The target was the B box-type domain-containing protein from Ignisphaera aggregans.

Target sequence: MILSLYAKNCDICNEKPAKFVCPKCGRYLCEEHYNKRREVCSACVEALCDVCRTALATSRCVLCGRKVCHNCAIELDEVRRVCYNCFTTYGTDVRKDLKFSGLLGV

Starting binder sequence: WFHFNNMDSEEDREFILEILENMRRKLRRYRRRIKRAKKSGDKAEAKILREEFKDMKKIHRSFLKKLEKDAEEDKDDELLKRIKQLLKEISQ

The predicted pose of the binder on its target:
Amino acid sequence: MILSLYAKNCDICNEKPAKFVCPKCGRYLCEEHYNKRREVCSACVEALCDVCRTALATSRCVLCGRKVCHNCAIELDEVRRVCYNCFTTYGTDVRKDLKFSGLLGV
Amino acid sequence: WFHFNNMDSEEDREFILEILENMRRKLRRYRRRIKRAKKSGDKAEAKILREEFKDMKKIHRSFLKKLEKDAEEDKDDELLKRIKQLLKEISQ
């Protein structure tokens, strides 16, 4: 039996030996699932903010659905976010529409 | 004689000012985190934070420039002053 039974396999594919550890999430990665240019795993690349492509997304814009990090979104309330592009497009009308549906709750 | 025709406008101005203050808080937080990471010798964290900070500043500057144009067109001198001050802070 080959020694690969004792090696930690890639957390994404579970097929190849891990050679890297992602500094953002701690996953063990093979060469195919570690992005050397960004120095993070492919799962973290997919979880990146769609606006800046640098920070991990924490939510989605309620208007366009793009993944956004805390730096690229405006907080409408404790849970709802809108990206800066959508806010500049719709202005404060976005806030009024969302706020009126639950004013006392916010 | 009292005029209440700017009630939505005043609430909107207060929300915009809150957005600006949140931007300022994020700016200060990143500067502290980067300074701390450099001091501790954590080169990987410092690099990640600097890249995030650079992109945050770019996004916020772009938004502030659009908001500056709107404030100039509306002749809102108080808001314009606040926007210009934040743009200066981002450039430091």
């Amino acid at each position: 039996m080959i020694l690969s039974l004792y090696a930690k396999n890639c957390d994404i594919c579970n097929e190849k030996p891990a050679k890297f550890v992602c500094p953002k999430c701690g996953r063990y990665l093979c060469e195919e699932h570690y992005n050397k240019r960004r120095e993070v795993c492919s799962a973290c690349v997919e979880a990146l903010c769609d606006v800046c492509r640098t920070a991990l997304a924490t939510s989605r814009c309620v208007l366009c659905g793009r993944k956004v990090c805390h730096n690229c979104a405006i907080e409408l309330d404790e849970v709802r976010r809108v990206c800066y592009n959508c806010f500049t497009t719709y202005g404060t009308d976005v806030r009024k529409d969302l706020k009126f549906s639950g004013l006392l709750g916010v | 004689w009292f005029h209440f025709n700017n009630m939505d406008s005043e609430e909107d101005r207060e929300f915009i000012l809150e957005i600006l203050e949140n931007m300022r808080r994020k700016l200060r937080r990143y500067r502290r985190r980067i300074k701390r990471a450099k001091k501790s010798g954590d080169k990987a964290e410092a690099k990640i934070l600097r890249e995030e900070f650079k992109d945050m500043k770019k996004i916020h500057r772009s938004f502030l420039k659009k908001l500056e144009k709107d404030a100039e067109e509306d002749k809102d001198d108080e808001l314009l002053k606040r926007i210009k001050q934040l743009l200066k802070e981002i450039s430091q």

All structures and binding effects described here were computed rather than measured, and may be mistaken.

## Step 1: E51D and I59L

Both mutations were in the binder's second helix, where E51 grazed target T54 and I59 packed against target V51, C72 and Y84. For this variant, binding was expected to be far weaker than the starting design's. It could not be placed reliably on the target. Leucine branches differently from isoleucine and may have fitted that hydrophobic patch poorly, though the shorter acid at 51 could also have contributed.

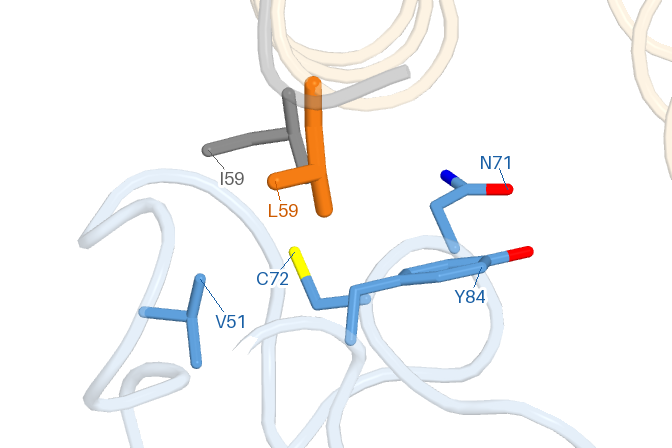
Binder mutation I59L, with the old side chain in gray, the new one in orange, and target V51, N71, C72 and Y84 in blue. Throughout, dashed lines are the polar contacts of just the one model drawn; only those that persist from model to model count as bonds in the text.

## Step 2: D12W and E52N

Binder D12, in the first helix, hydrogen-bonded to target T92 and formed a salt bridge with target K96. Binder E52, in the second, paired with target K24 and rested on target T54 and A55. The prediction was that binding went sharply down. No dependable pose emerged. Removing both negative charges ruled out both salt bridges, a plausible cause, although the bulk of tryptophan was another.

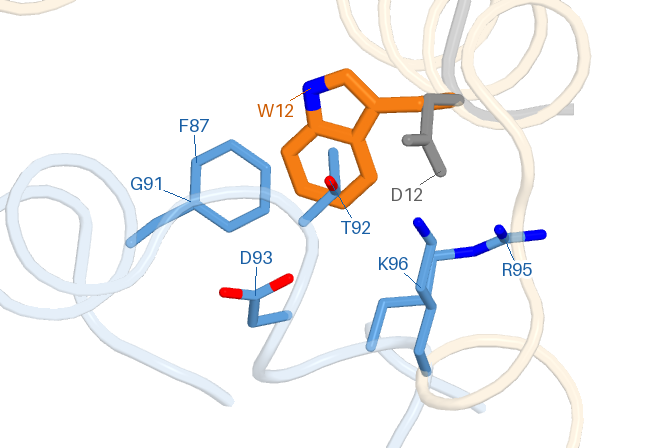
D12W, with the variant laid onto the earlier design's pose, near target F87, T92, R95 and K96.

## Step 3: H60N and F63M

In the binder's second helix, H60 hydrogen-bonded to the backbone of target N71 and leaned on target Y84, while F63 lay against target I74, Y84, F87 and T88. The predicted change in binding was a large decrease. The variant's position was uncertain. A small amide and a flexible thioether may have been poor substitutes for two rings on this aromatic surface.

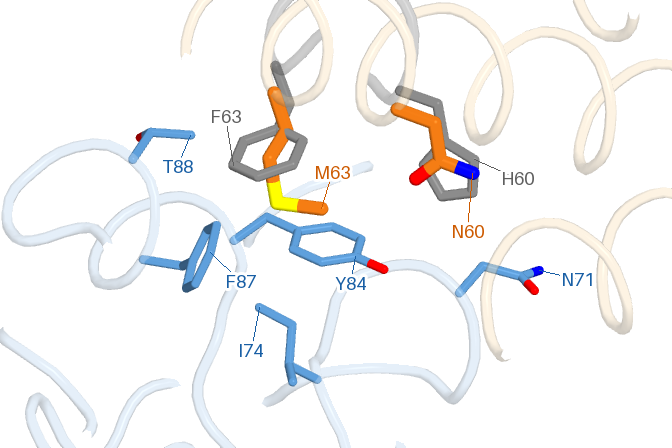
F63M and H60N beside target N71, I74, Y84, F87 and T88.

## Step 4: Y30Q and E52K

Binder Y30, in the first helix, packed against target N71 and hydrogen-bonded to it, and binder E52 held the salt bridge to target K24. This variant was expected to bind far more weakly than the starting design. Modelling gave no trustworthy arrangement of the two proteins. A lysine facing target K24 probably replaced attraction with repulsion, but that could not be separated from the loss of the tyrosine ring.

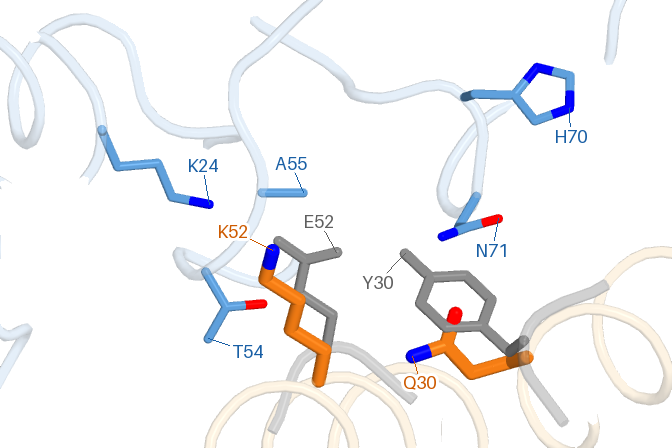
E52K and Y30Q with target K24, T54, A55, H70 and N71.

## Step 5: E11Y and I48E

Binder E11, in the first helix, formed salt bridges with target R95 and K99, and binder I48, in the second, brushed target K24. The computed call was that binding went down, so the starting sequence remained the working design. The new contacts could not be established. Either the lost charge at 11 or the replacement of a hydrophobic side chain by an acid at 48 might have been responsible.

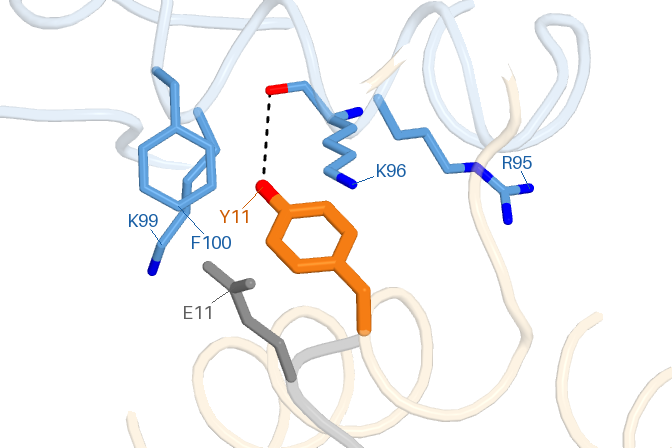
E11Y near target R95, K96, K99 and F100.

## Step 6: E45R and K47R

In the binder's second helix, E45 had no stable partner on the target, and K47 formed a salt bridge with target E39. The predicted change in binding was an increase, and both mutations entered the working design. Binder R47 kept the bridge, while R45 just reached target P23. Arginine's broad guanidinium group may have engaged the acid better, and reversing the charge at 45 may also have suited the area around target E39.

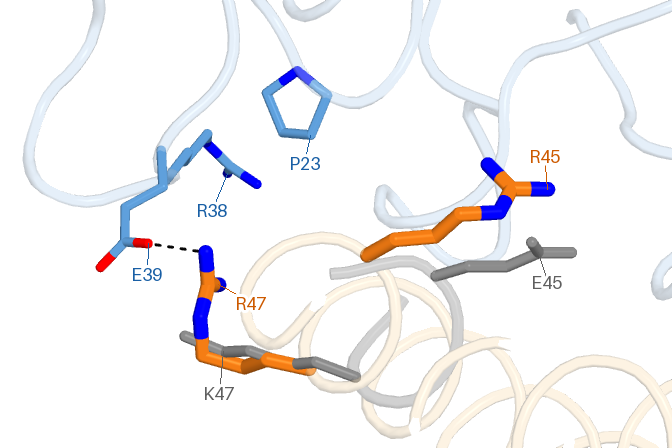
K47R and E45R beside target P23, R38 and E39.

## Step 7: F4Y and I48P

In the working design, F4 in the binder's N-terminal loop rested on target L103, and binder I48 skimmed target P23, K24, E39 and V40. For this variant, binding was expected to be weaker, and it was dropped. Neither new residue held a contact. Binder F2 gained target F87, but binder F15 lost target I74 and binder D55 stopped packing against target T54. Proline, which lacks a backbone NH, may have disturbed the second helix, while tyrosine's hydroxyl may have suited a leucine partner poorly.

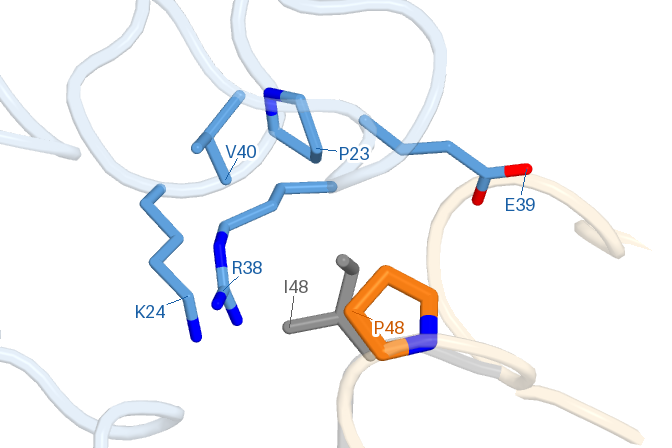
I48P with target P23, K24, E39 and V40.

## Step 8: F2N and M7A

Binder F2 and M7 lay in the N-terminal loop, neither in lasting contact with the target. The prediction was that binding went down, and neither mutation was kept. The replacements also stayed clear of the target, and binder F15 picked up target L76. The contacts did not explain the result.

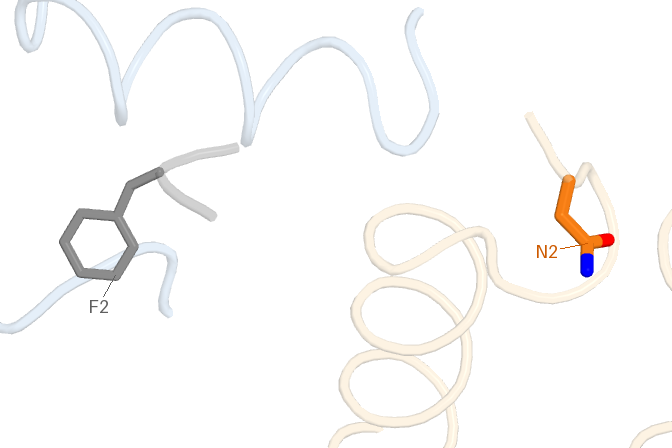
F2N, with the old binder laid onto the new pose and no target residue near enough to draw.

## Step 9: M7A and D12G

In the current working design, neither M7 in the loop nor D12 in the first helix touched the target consistently. The predicted change in binding was essentially none, and the working design stood. Binder A7 and G12 made no stable contacts, although the pose shifted and binder F15 again reached target L76. Since M7A was tolerated here, F2N became the likelier cause of the decline in step 8.

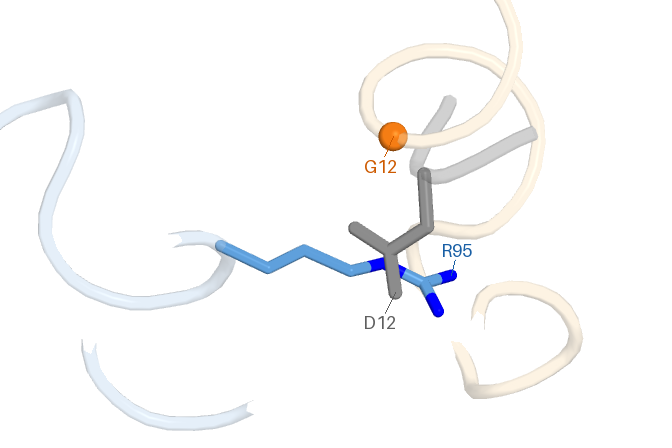
D12G near target R95.

## Step 10: W1S and I48V

Binder W1, at the N-terminus, had no regular target contact, while I48 only skimmed target P23, K24, E39 and V40. For this variant, binding was expected to be stronger than the working design's, and both mutations were carried forward. Binder V48 now packed against target P23 and K24, binder R45 hydrogen-bonded to the backbone of target P23, and binder F15 met target L76. A smaller hydrophobic side chain may have let the helix settle against the target loop without glutamate's charge or proline's distortion. A contribution from W1S remained possible.

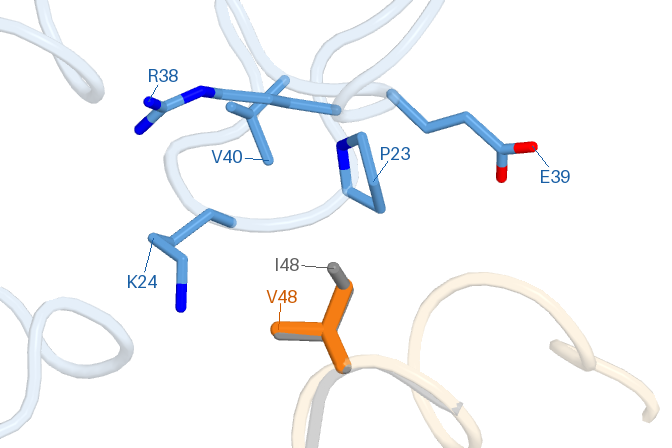
I48V with target P23, K24, E39 and V40.

## Step 11: D55G and K66P

In the binder's second helix, D55 lay against target T54 and hydrogen-bonded to it, and K66 rested on target T88. The computed call was that binding went up, and both mutations joined the working design. Binder G55 only grazed target C52 and T54, and P66 had no persistent contact. Binder I59 gained packing against target V51, while binder F15 lost target L76 and binder F63 lost target T88. Removing the side chain at 55 may have let I59 sit closer, but the contacts explained little, particularly as glycine and proline usually destabilize helices.

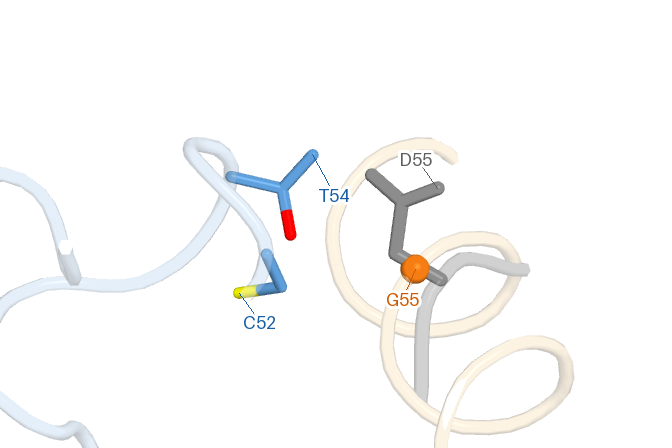
D55G beside target C52 and T54.

## Step 12: N5M and F15G

Binder N5, in the loop, brushed target D93, and binder F15, in the first helix, packed against target I74, F87 and R95. The predicted change in binding was negligible, and the mutations were not kept. Binder M5 grazed target R95, G15 held no contact, and D12 let go of target T92. Binder F4 gained target T88, which may have compensated, or F15 may have mattered less than its contacts suggested.

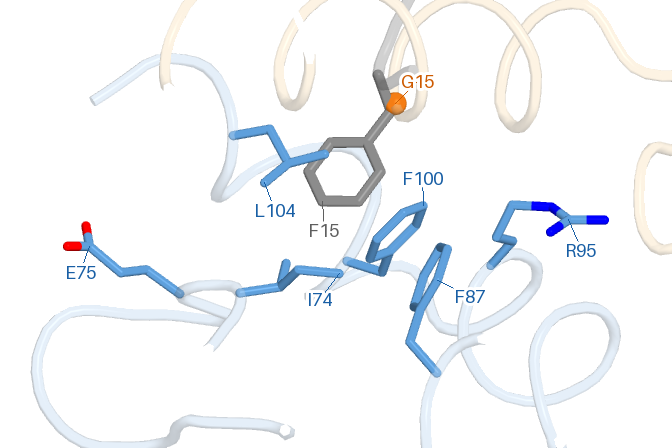
F15G among target I74, F87, R95, F100 and L104.

## Step 13: Y30M and I59W

Binder Y30 still packed against and hydrogen-bonded to target N71, and binder I59 sat on target V51, C72 and Y84. This variant was expected to bind far more weakly than the working design and was discarded. Binder M30 scarcely reached target N71, and W59 kept target V51 and C72 but exchanged Y84 for C52. Binder F15, A44 and R47 also lost packing against target I74, P23 and E39, respectively. Methionine could not replace tyrosine's hydrogen bond, and the bulky tryptophan may have pushed the surfaces out of alignment.

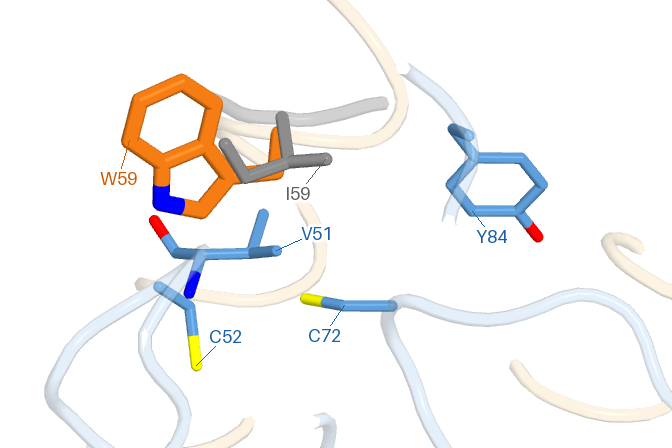
I59W with target V51, C52, C72 and Y84.

## Step 14: D12T and M56Q

In this working design, binder D12 had its hydrogen bond to target T92 and its salt bridge to target K96. Binder M56, in the second helix, lay against target N71. The prediction was that binding went steeply down, and the working design was unchanged. No reliable pose was found. Because D12G had been tolerated, and contact with target T92 had been lost harmlessly in step 12, suspicion fell more on the polar amide at 56. However, threonine's poor fit in helices could also have mattered.

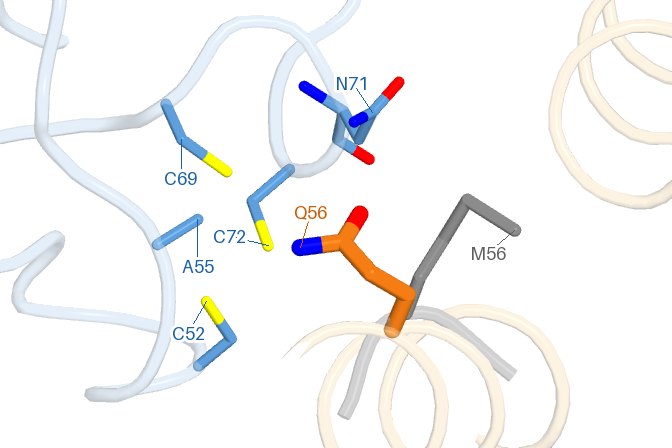
M56Q near target C52, A55, C69, N71 and C72.

## Step 15: A44K and R47Y

In the binder's second helix, A44 rested on target P23, while R47 held target E39 through packing, a salt bridge and a hydrogen bond to its backbone. The predicted change in binding was a large decrease, and both mutations were dropped. Binder K44 still touched target P23, but Y47 kept only the packing against target E39, and binder R45 lost its hydrogen bond to target P23. The missing charge pair was a likely cause, possibly compounded by crowding from the longer side chain at 44.

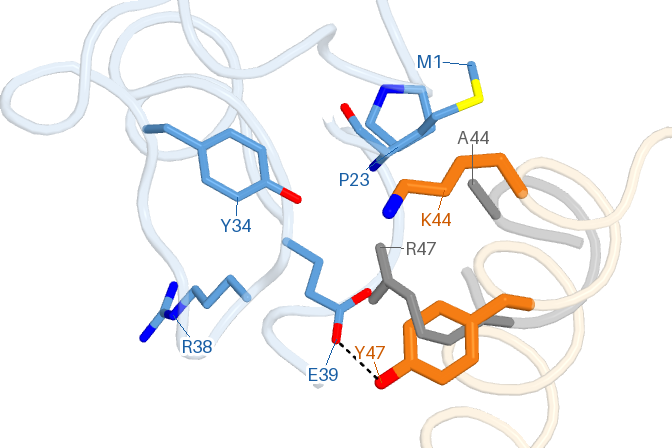
R47Y and A44K with target P23, Y34, R38 and E39.

## Step 16: N5Y and E11Y

Binder N5 lightly touched target D93, and binder E11 by now only grazed target R95. For this variant, binding was expected to be on par with the working design's, and it was not adopted. Binder Y5 brushed target T92, Y11 packed against and hydrogen-bonded to target R95, and binder F4 and F63 gained target T88. These added contacts brought no clear predicted benefit. The tolerance of E11Y pointed toward I48E as the problem in step 5, although binder E11 had been more engaged then.

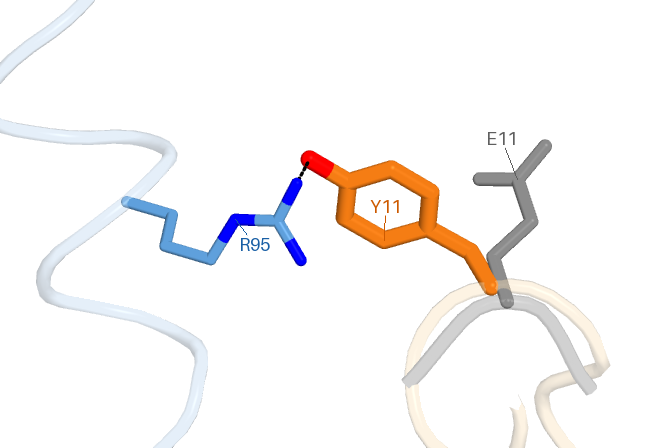
E11Y beside target R95.

## The final design and the target's preferences

The best design came from step 11 and carried W1S, E45R, K47R, I48V, D55G and K66P. It was predicted to bind far better than the starting design, with a confidently modelled interface.

Final binder sequence: SFHFNNMDSEEDREFILEILENMRRKLRRYRRRIKRAKKSGDKARARVLREEFKGMKKIHRSFLKPLEKDAEEDKDDELLKRIKQLLKEISQ

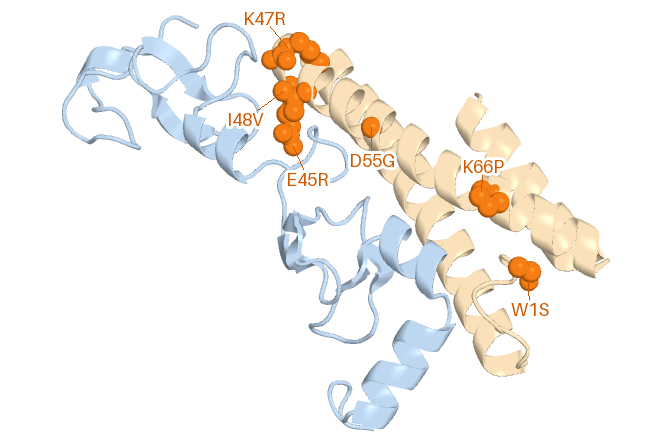
The whole final complex, with the target in pale blue, the binder in pale orange and the side chains that differ from the start as orange spheres.

The predictions favored hydrophobic and ring-bearing side chains at the center of the interface: binder I59 on target V51, C72 and Y84, binder F63 on target Y84 and F87, and binder Y30, M56 and H60 around target N71. Every variant altering one of these fared far worse, though always with two mutations at once. Binder I16, I19 and M23 extended the hydrophobic face over target I74, Y84 and F87, but were never varied.

At the neighboring target loops, the predictions favored complementary charges and compact packing. Binder R47 paired with target E39, binder E52 paired with target K24, and the binder's small A44 and V48 sat against target P23, whose backbone accepted a hydrogen bond from binder R45. D55G and K66P helped as a pair, which did not make glycine or proline a general recommendation.

Within the limits of paired mutations, the predictions argued against removing the charges at binder 47 and 52, reshaping or enlarging I59, making 56 polar, giving up the rings at 30, 60 and 63, or placing an acid or proline at 48. Binder positions 5, 7, 11, 12 and 15 each tolerated a substitution in at least one variant, but extra contact with target R95 did not improve predicted binding.